# A Nanobody Interface on a Helical Protein Surface

A binder for a surface that mixes nonpolar and charged side chains must bury the former without stranding the latter away from water or a polar partner. A largely helical face of an ABM domain-containing protein from Chloroflexota poses this problem for a nanobody. All structures and effects on binding described here come from computer prediction, not measurement.

Target sequence: MPIYKTARFQVREDAIEIAKVAIETFVATVKAKEPKTLYYTSWQERDGPSRFLHHFAFEDEVAEQFHRETEWVQEFVSILYPTLVSDGVEFIDYIAVATTQR

Starting nanobody: EVQLQASGGGFVQPGGSLRLSCAASGSTSLPSVVGWFRQAPGKEREFVSAIFGLLLGGSYYADSVKGRFTISRDNSKNTVYLQMNSLRAEDTATYYCAPIGAYYNRDNRDYWGQGTQVTVSS

Backbone model:
């Protein structure tokens, strides 16, 4: 069964641009190297530009474990986590109800 | 944590070029993400550029240096470089290399070492 997750976080205002570059590069890497990550989407709040929501899904628990253990996830964490204004990233797991995506 | 050593600074005229080097001490490898930073007298340390080891397309530049500076990484030499072209007086500073997180952690001064001086003057 697919694993659906969100990650929500806020970066320092002076780190917004480096965070966005890191996110763009990271998502491109996930797309290229993680065929069992079903999607990975990053949204920036329009009216609160330091706040971000990542919405992503894995094919199964094996795919999720693979993602967590990759060196590019560890590299992304090493860039992102020092930029955060809070004590971390809020992760929430979800059960799918409905989607318009095919 | 590995201390990174910056080198290659010097005196140069406006419009000139310098290439800085960043190497890990001893037998240790460079961190996966290395940043260049600079501090002029009486100013706060500022971010200059970063290079990512594993991410696709992975370099970033402060607006003040885009188009003039190029960061690169040579894994066979365990070294990161900063090629600085079209230098201006405002680029005068002590330059440091460090893991990218050091900038945001209000850091441990031991990360920063002595740096390398770049002076751009007529």

Numbering is sequential along each chain, not by an antibody scheme. The nanobody engages the target mainly through its binding loops, CDR1 to CDR3. Each trial mutates the template, meaning the best design so far, and is compared with it.

## 1. Positions 33 and 52

Asparagine is put in place of both Val33 in CDR1, which touches the target's Glu75 and Ile79, and Phe52 in CDR2, which covers its Val21, Ala22, Thr25 and Ile79. When these mutations are applied, predicted binding weakens greatly. No reliable binding geometry emerges, perhaps because polar amides are costly to bury against this mostly nonpolar patch. The template stands.

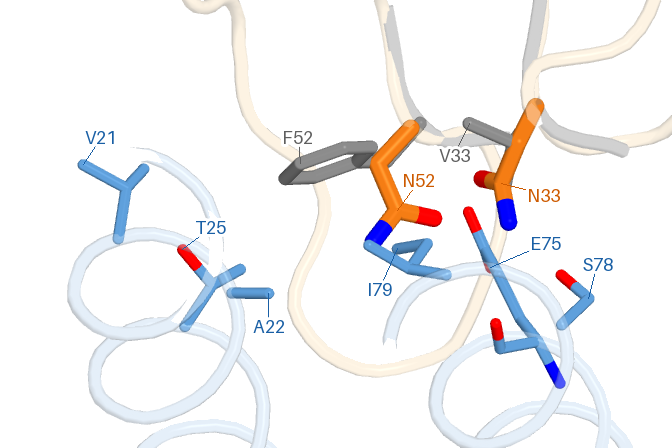
Asn33 and Asn52, overlaid on the template's pose, near target Val21, Glu75 and Ile79, with old side chains gray, new ones orange and target residues blue. Throughout, dashed lines are the polar contacts of just the one model drawn; some don't hold up in repeat predictions, and the text doesn't count them.

## 2. Positions 53 and 56

CDR2 receives arginine in place of Gly53, whose backbone hydrogen-bonds to the target's Glu75, and isoleucine in place of Leu56, which contacts its Thr29 by packing and a backbone hydrogen bond. The sequence containing both is predicted to bind more tightly and becomes the template. The old contacts persist, and Arg53 adds a salt bridge to target Glu71. That charge pair is the likeliest cause, although neither mutation is tested alone.

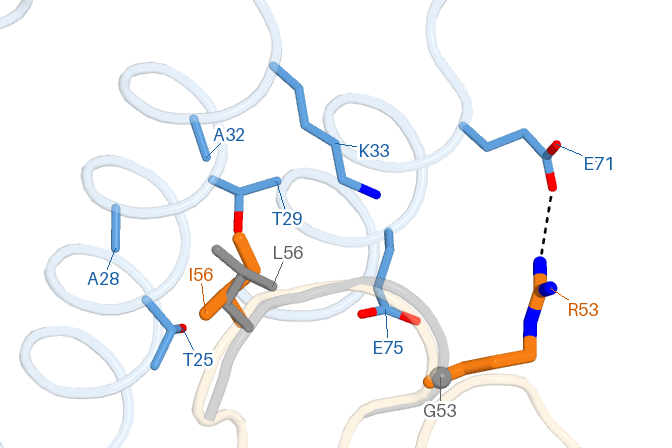
Arg53 and Ile56 with target Thr29, Glu71 and Glu75.

## 3. Positions 32 and 104

Tyrosine goes in place of CDR1's Ser32, which hydrogen-bonds to the target's Glu75. Isoleucine goes in place of CDR3's Tyr104, which rests on its Pro82 and Thr83 and hydrogen-bonds to the Ile79 backbone. The pair hurts predicted binding and is discarded. Tyr32 reaches target Gln74 and the Ile104 backbone bonds to target Arg12, but these gains apparently fail to repay the loss of both original hydrogen bonds.

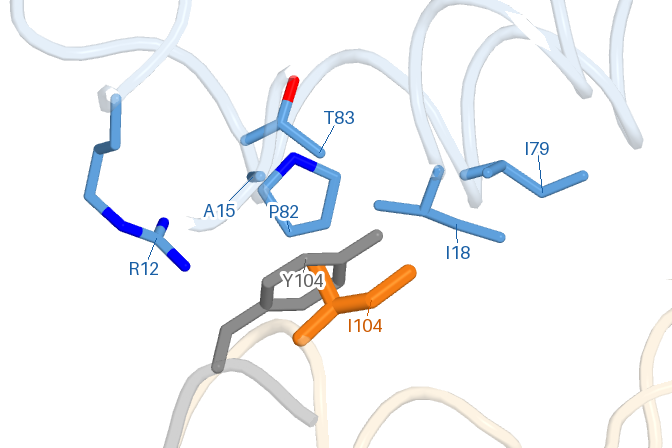
Ile104 with target Arg12, Ile79, Pro82 and Thr83.

## 4. Positions 52 and 100

This trial has valine in place of Phe52, now against the target's Val21, Ala22 and Ile79, and leucine in place of CDR3's Ile100, which touches its Ile18. With these, the binder is predicted to hold the target more firmly, and both are kept. Val52 meets target Glu75 and Leu100 takes over Ile79, while the nanobody's framework residues Phe47 and Tyr60 gain Ile18 and Ala22, respectively. Removing the bulky ring may let the surfaces settle together while staying nonpolar.

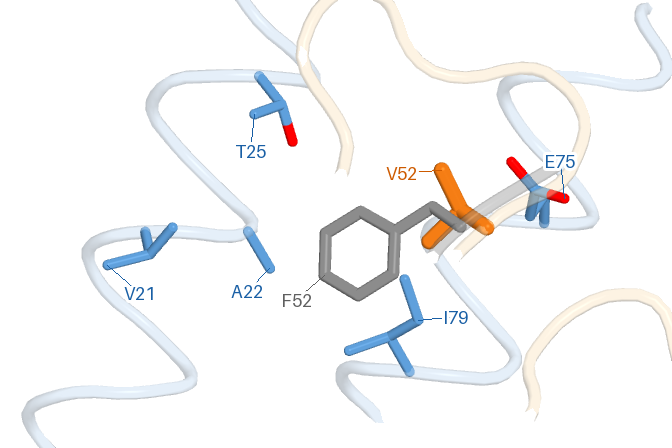
Val52 with target Val21, Ala22, Glu75 and Ile79.

## 5. Positions 54 and 55

Phenylalanine is introduced in place of CDR2's Leu54 and Leu55, whose backbones both hydrogen-bond to the target's Glu75. Leu54 lies against its Glu71, Trp72 and Glu75, and Leu55 against Thr25, Phe26, Thr29, Trp72 and Phe76. Compared with the template, the change produces looser predicted binding and is rejected. Phe55 touches more residues but loses its backbone bond, and Arg53 loses its salt bridge. The larger rings probably displace the loop.

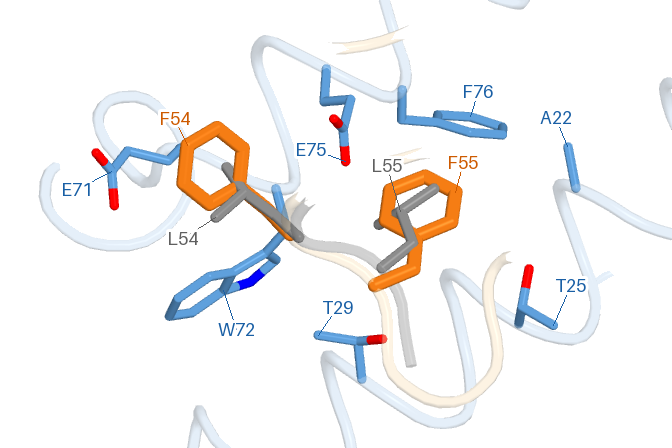
Phe54 and Phe55 with target Thr25, Trp72, Glu75 and Phe76.

## 6. Position 59

Threonine is put in place of Ser59, a CDR2 residue with no lasting target contact. When this mutation is applied, binding is expected to weaken, so serine stays. Thr59 only grazes target Val21, and the binder's Leu55 loses target Thr25. These small shifts do not clearly explain the result.

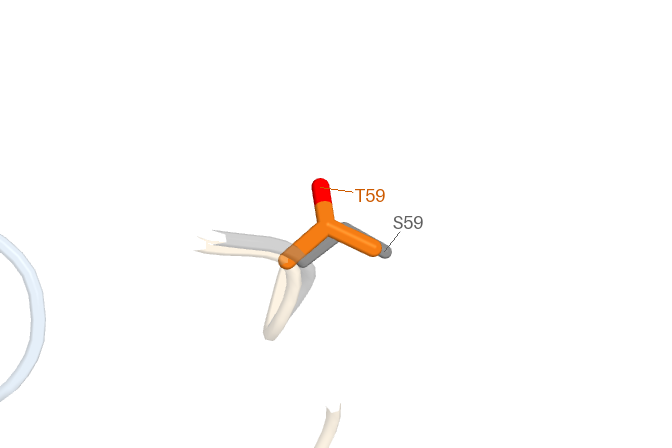
Thr59, with no target residue close enough to be drawn.

## 7. Positions 100 and 106

CDR3 receives methionine in place of Leu100, which contacts the target's Ile79, and histidine in place of Arg106, which sits near its similarly charged Arg12. The resulting sequence is predicted to bind much more loosely and is dropped. Met100 shifts to target Ile18, and His106 makes no persistent contact. Any relief from charge repulsion seems to be outweighed, possibly by poorer packing around Ile79.

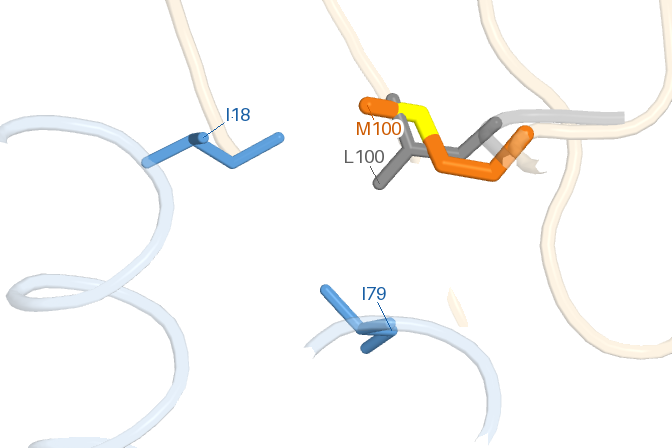
Met100 with target Ile18 and Ile79.

## 8. Positions 32 and 104

Asparagine goes in place of Ser32, still hydrogen-bonded to the target's Glu75, and valine in place of Tyr104, which now spans its Arg12, Ala15, Ile18, Pro82 and Thr83. The pair badly hurts predicted binding, leaving the template unchanged. Asn32 loses the hydrogen bond, and Val104 reaches only Pro82, suggesting that valine is too small for this broad patch.

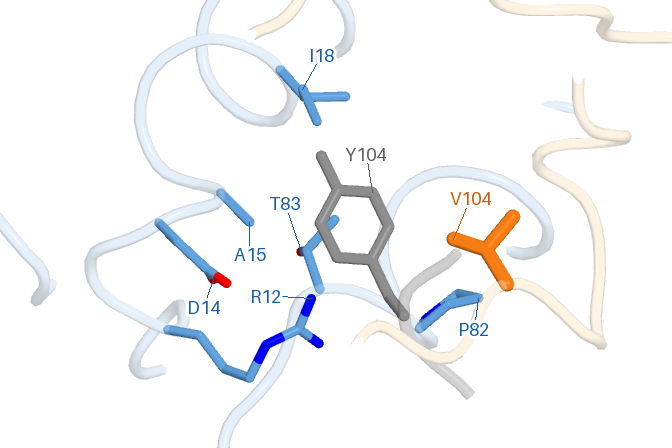
Val104 with target Arg12, Ala15, Ile18, Pro82 and Thr83.

## 9. Positions 53 and 57

CDR2 carries asparagine in place of Arg53, the partner of the target's Glu71 and Glu75, and arginine in place of Gly57, which brushes its Thr25. With these, the binder is predicted to hold far less firmly, and neither is retained. The model finds no dependable pose. Asparagine cannot form the salt bridge, and replacing a flexible glycine may also strain the loop.

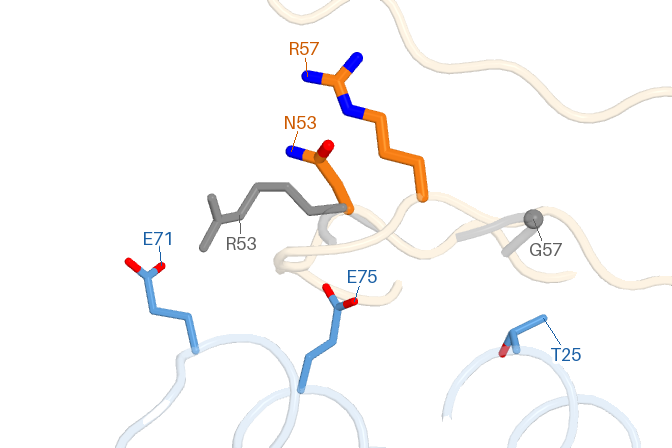
Asn53 and Arg57, overlaid on the template's pose, with target Thr25, Glu71 and Glu75.

## 10. Position 104

The only mutation is tryptophan in place of Tyr104, which covers the target's Arg12, Ala15, Ile18, Pro82 and Thr83. Compared with the template, it produces tighter predicted binding and is carried forward. Trp104 keeps all five contacts and adds target Asp14. Its larger, flat ring system probably buries more of the patch.

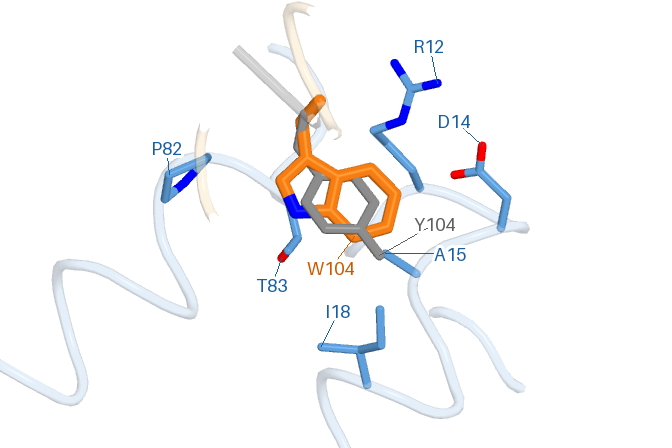
Trp104 with target Arg12, Asp14, Ala15, Ile18, Pro82 and Thr83.

## 11. Positions 56 and 104

Threonine is put in place of Ile56, beside the target's Thr29, and phenylalanine in place of Trp104, which stretches from its Arg12 to Thr83. When both are applied, binding should weaken sharply, and the template stands. Thr56 adds a hydrogen bond to Thr29, but Phe104 no longer reaches target Asp14 or Ile18. Reduced nonpolar coverage at either position could be responsible.

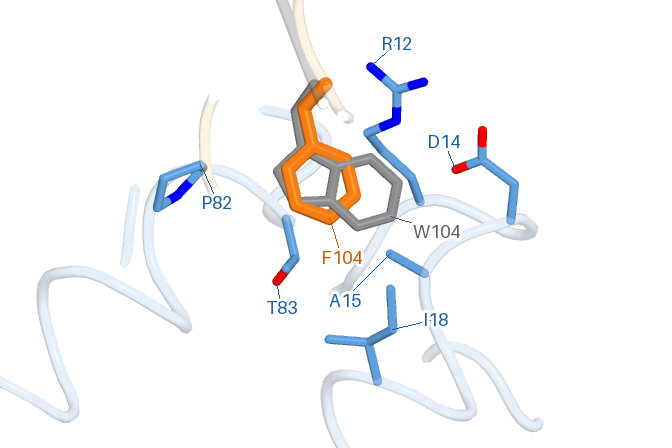
Phe104 with target Arg12, Asp14, Ala15, Ile18, Pro82 and Thr83.

## 12. Position 104

This trial tests methionine alone in place of Trp104, which covers the target patch around Ala15 and Pro82. The sequence is predicted to bind much more loosely and is set aside. Met104 gains a backbone hydrogen bond to target Arg12 but packs only against Ala15, Pro82 and Thr83. Hydrophobicity alone appears insufficient, since a slender chain cannot match the ring's breadth.

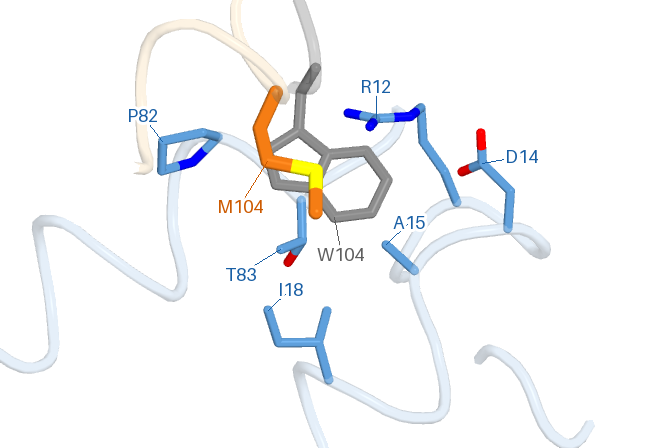
Met104 with target Arg12, Ala15, Pro82 and Thr83.

## 13. Positions 58 and 106

Glutamate goes in place of CDR2's Gly58, which skims the target's Thr25. Tyrosine goes in place of Arg106, which remains near its Arg12 but now forms a salt bridge with Asp14. The pair hurts predicted binding and is rejected. Glu58 gains nothing and Tyr106 makes no stable contact. The lost salt bridge may contribute, even though the binder's Trp104 now hydrogen-bonds to Asp14.

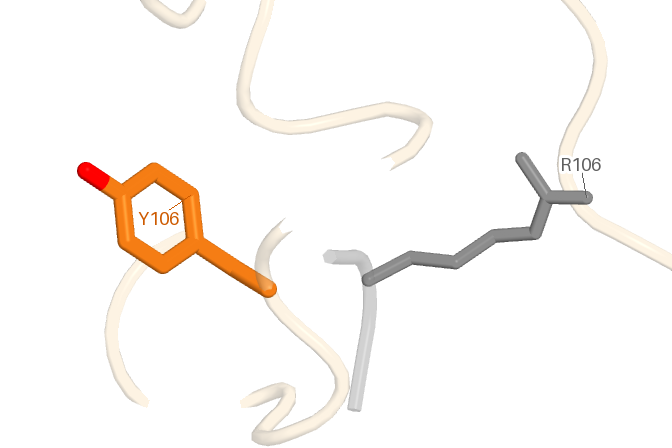
Tyr106, with the old binder overlaid on the new pose and no target residue close enough to be drawn.

## 14. Positions 32 and 56

The binder receives aspartate in place of Ser32, hydrogen-bonded to the target's Glu75, and glutamine in place of Ile56, which rests on its Thr29. With these, the predicted hold is far weaker, so the template is kept. No credible pose results. Aspartate would probably repel Glu75, while glutamine gives up a compact nonpolar contact.

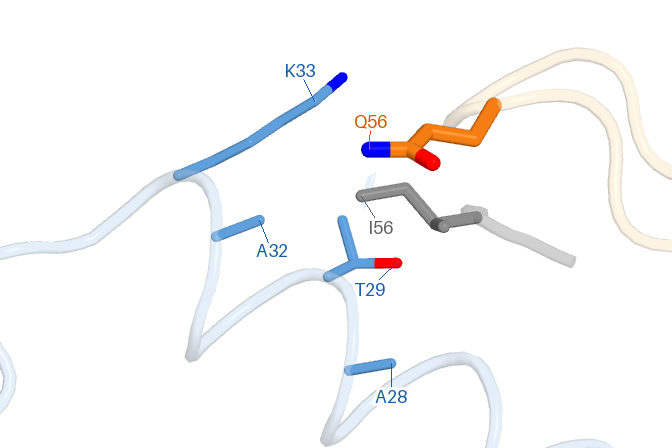
Gln56, overlaid on the template's pose, with target Ala28, Thr29, Ala32 and Lys33.

## 15. Positions 56 and 104

Serine is put in place of Ile56, next to the target's Thr29, and arginine in place of Trp104, whose contacts include its Arg12, Ile18 and Pro82. Compared with the template, these produce much looser predicted binding and are discarded. The complex cannot be modelled with confidence. Both mutations remove nonpolar surface, and arginine may also be repelled by Arg12.

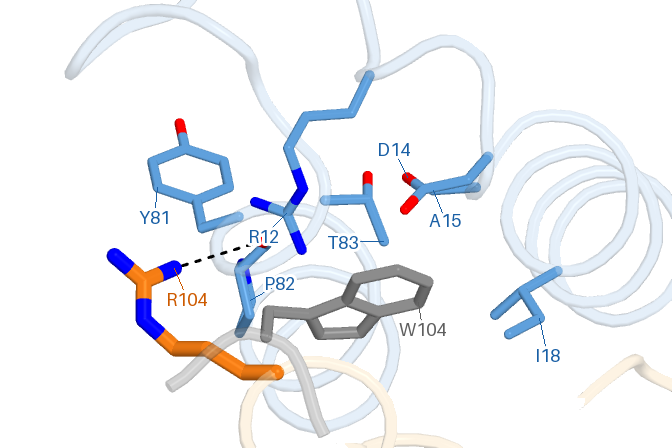
Arg104 with target Arg12, Asp14, Ile18 and Pro82.

## 16. Positions 32 and 54

Histidine goes in place of both Ser32, which hydrogen-bonds to the target's Glu75, and Leu54, which lies against its Glu71, Trp72 and Glu75. When these are applied, binding is expected to weaken greatly, and neither is kept. His54 preserves its contacts, but His32 loses the hydrogen bond. The binder also loses Arg53's salt bridge and Leu55's contacts with target Thr29 and Phe76, suggesting that the rings unseat CDR2.

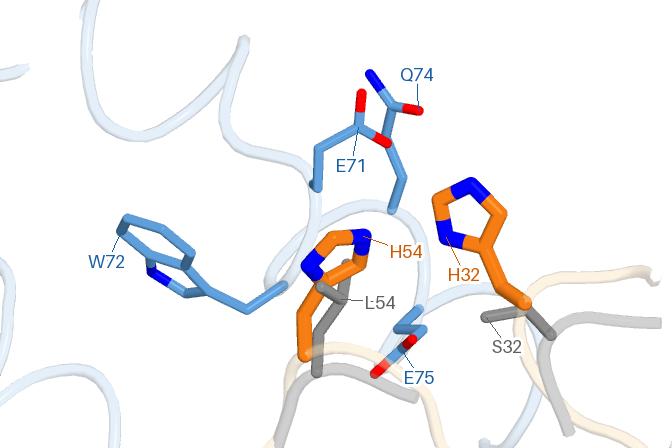
His32 and His54 with target Glu71, Trp72, Gln74 and Glu75.

## The resulting design and the demands of the site

The best design is the template from trial 10, carrying the mutations to Val52, Arg53, Ile56, Leu100 and Trp104. It is predicted to bind far better than the starting nanobody, with a confidently modelled interface.

Final sequence: EVQLQASGGGFVQPGGSLRLSCAASGSTSLPSVVGWFRQAPGKEREFVSAIVRLLIGGSYYADSVKGRFTISRDNSKNTVYLQMNSLRAEDTATYYCAPLGAYWNRDNRDYWGQGTQVTVSS

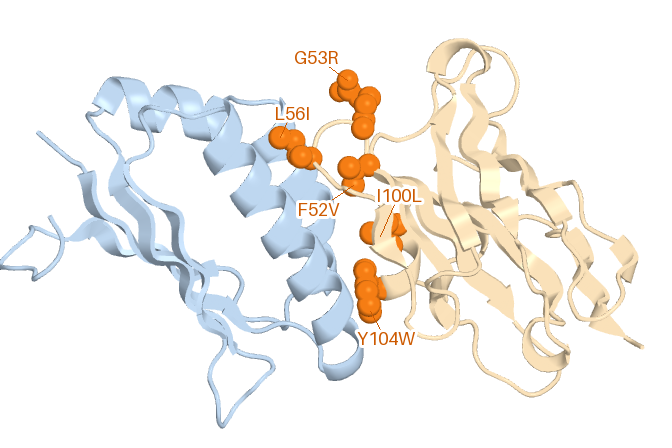
The whole final complex, with the target pale blue, the binder pale orange and side chains that differ from the start as orange spheres.

The predictions favor a binder anchored in two regions. In the first, the CDR2 backbone at positions 53 to 55 and the small hydroxyl of Ser32 hydrogen-bond to target Glu75, while Arg53 pairs with target Glu71. Leucines at 54 and 55 and isoleucine at 56 cover the surface around target Trp72, Phe26 and Thr29. Nearby, aliphatic residues at 33, 52 and 100 suit the area around target Ile79 and Glu75.

In the second region, the predictions favor a broad aromatic side chain at 104, best supplied by tryptophan, spanning target Arg12 to Pro82. Arginine at 106 can pair with target Asp14.

They disfavor smaller side chains at 104, rings at 54 and 55, polar replacements at 33, 52 and 56, larger or acidic residues at 32, and removal of either arginine. Only positions 59 and 104 are mutated in isolation, so the other preferences remain inferences from paired mutations.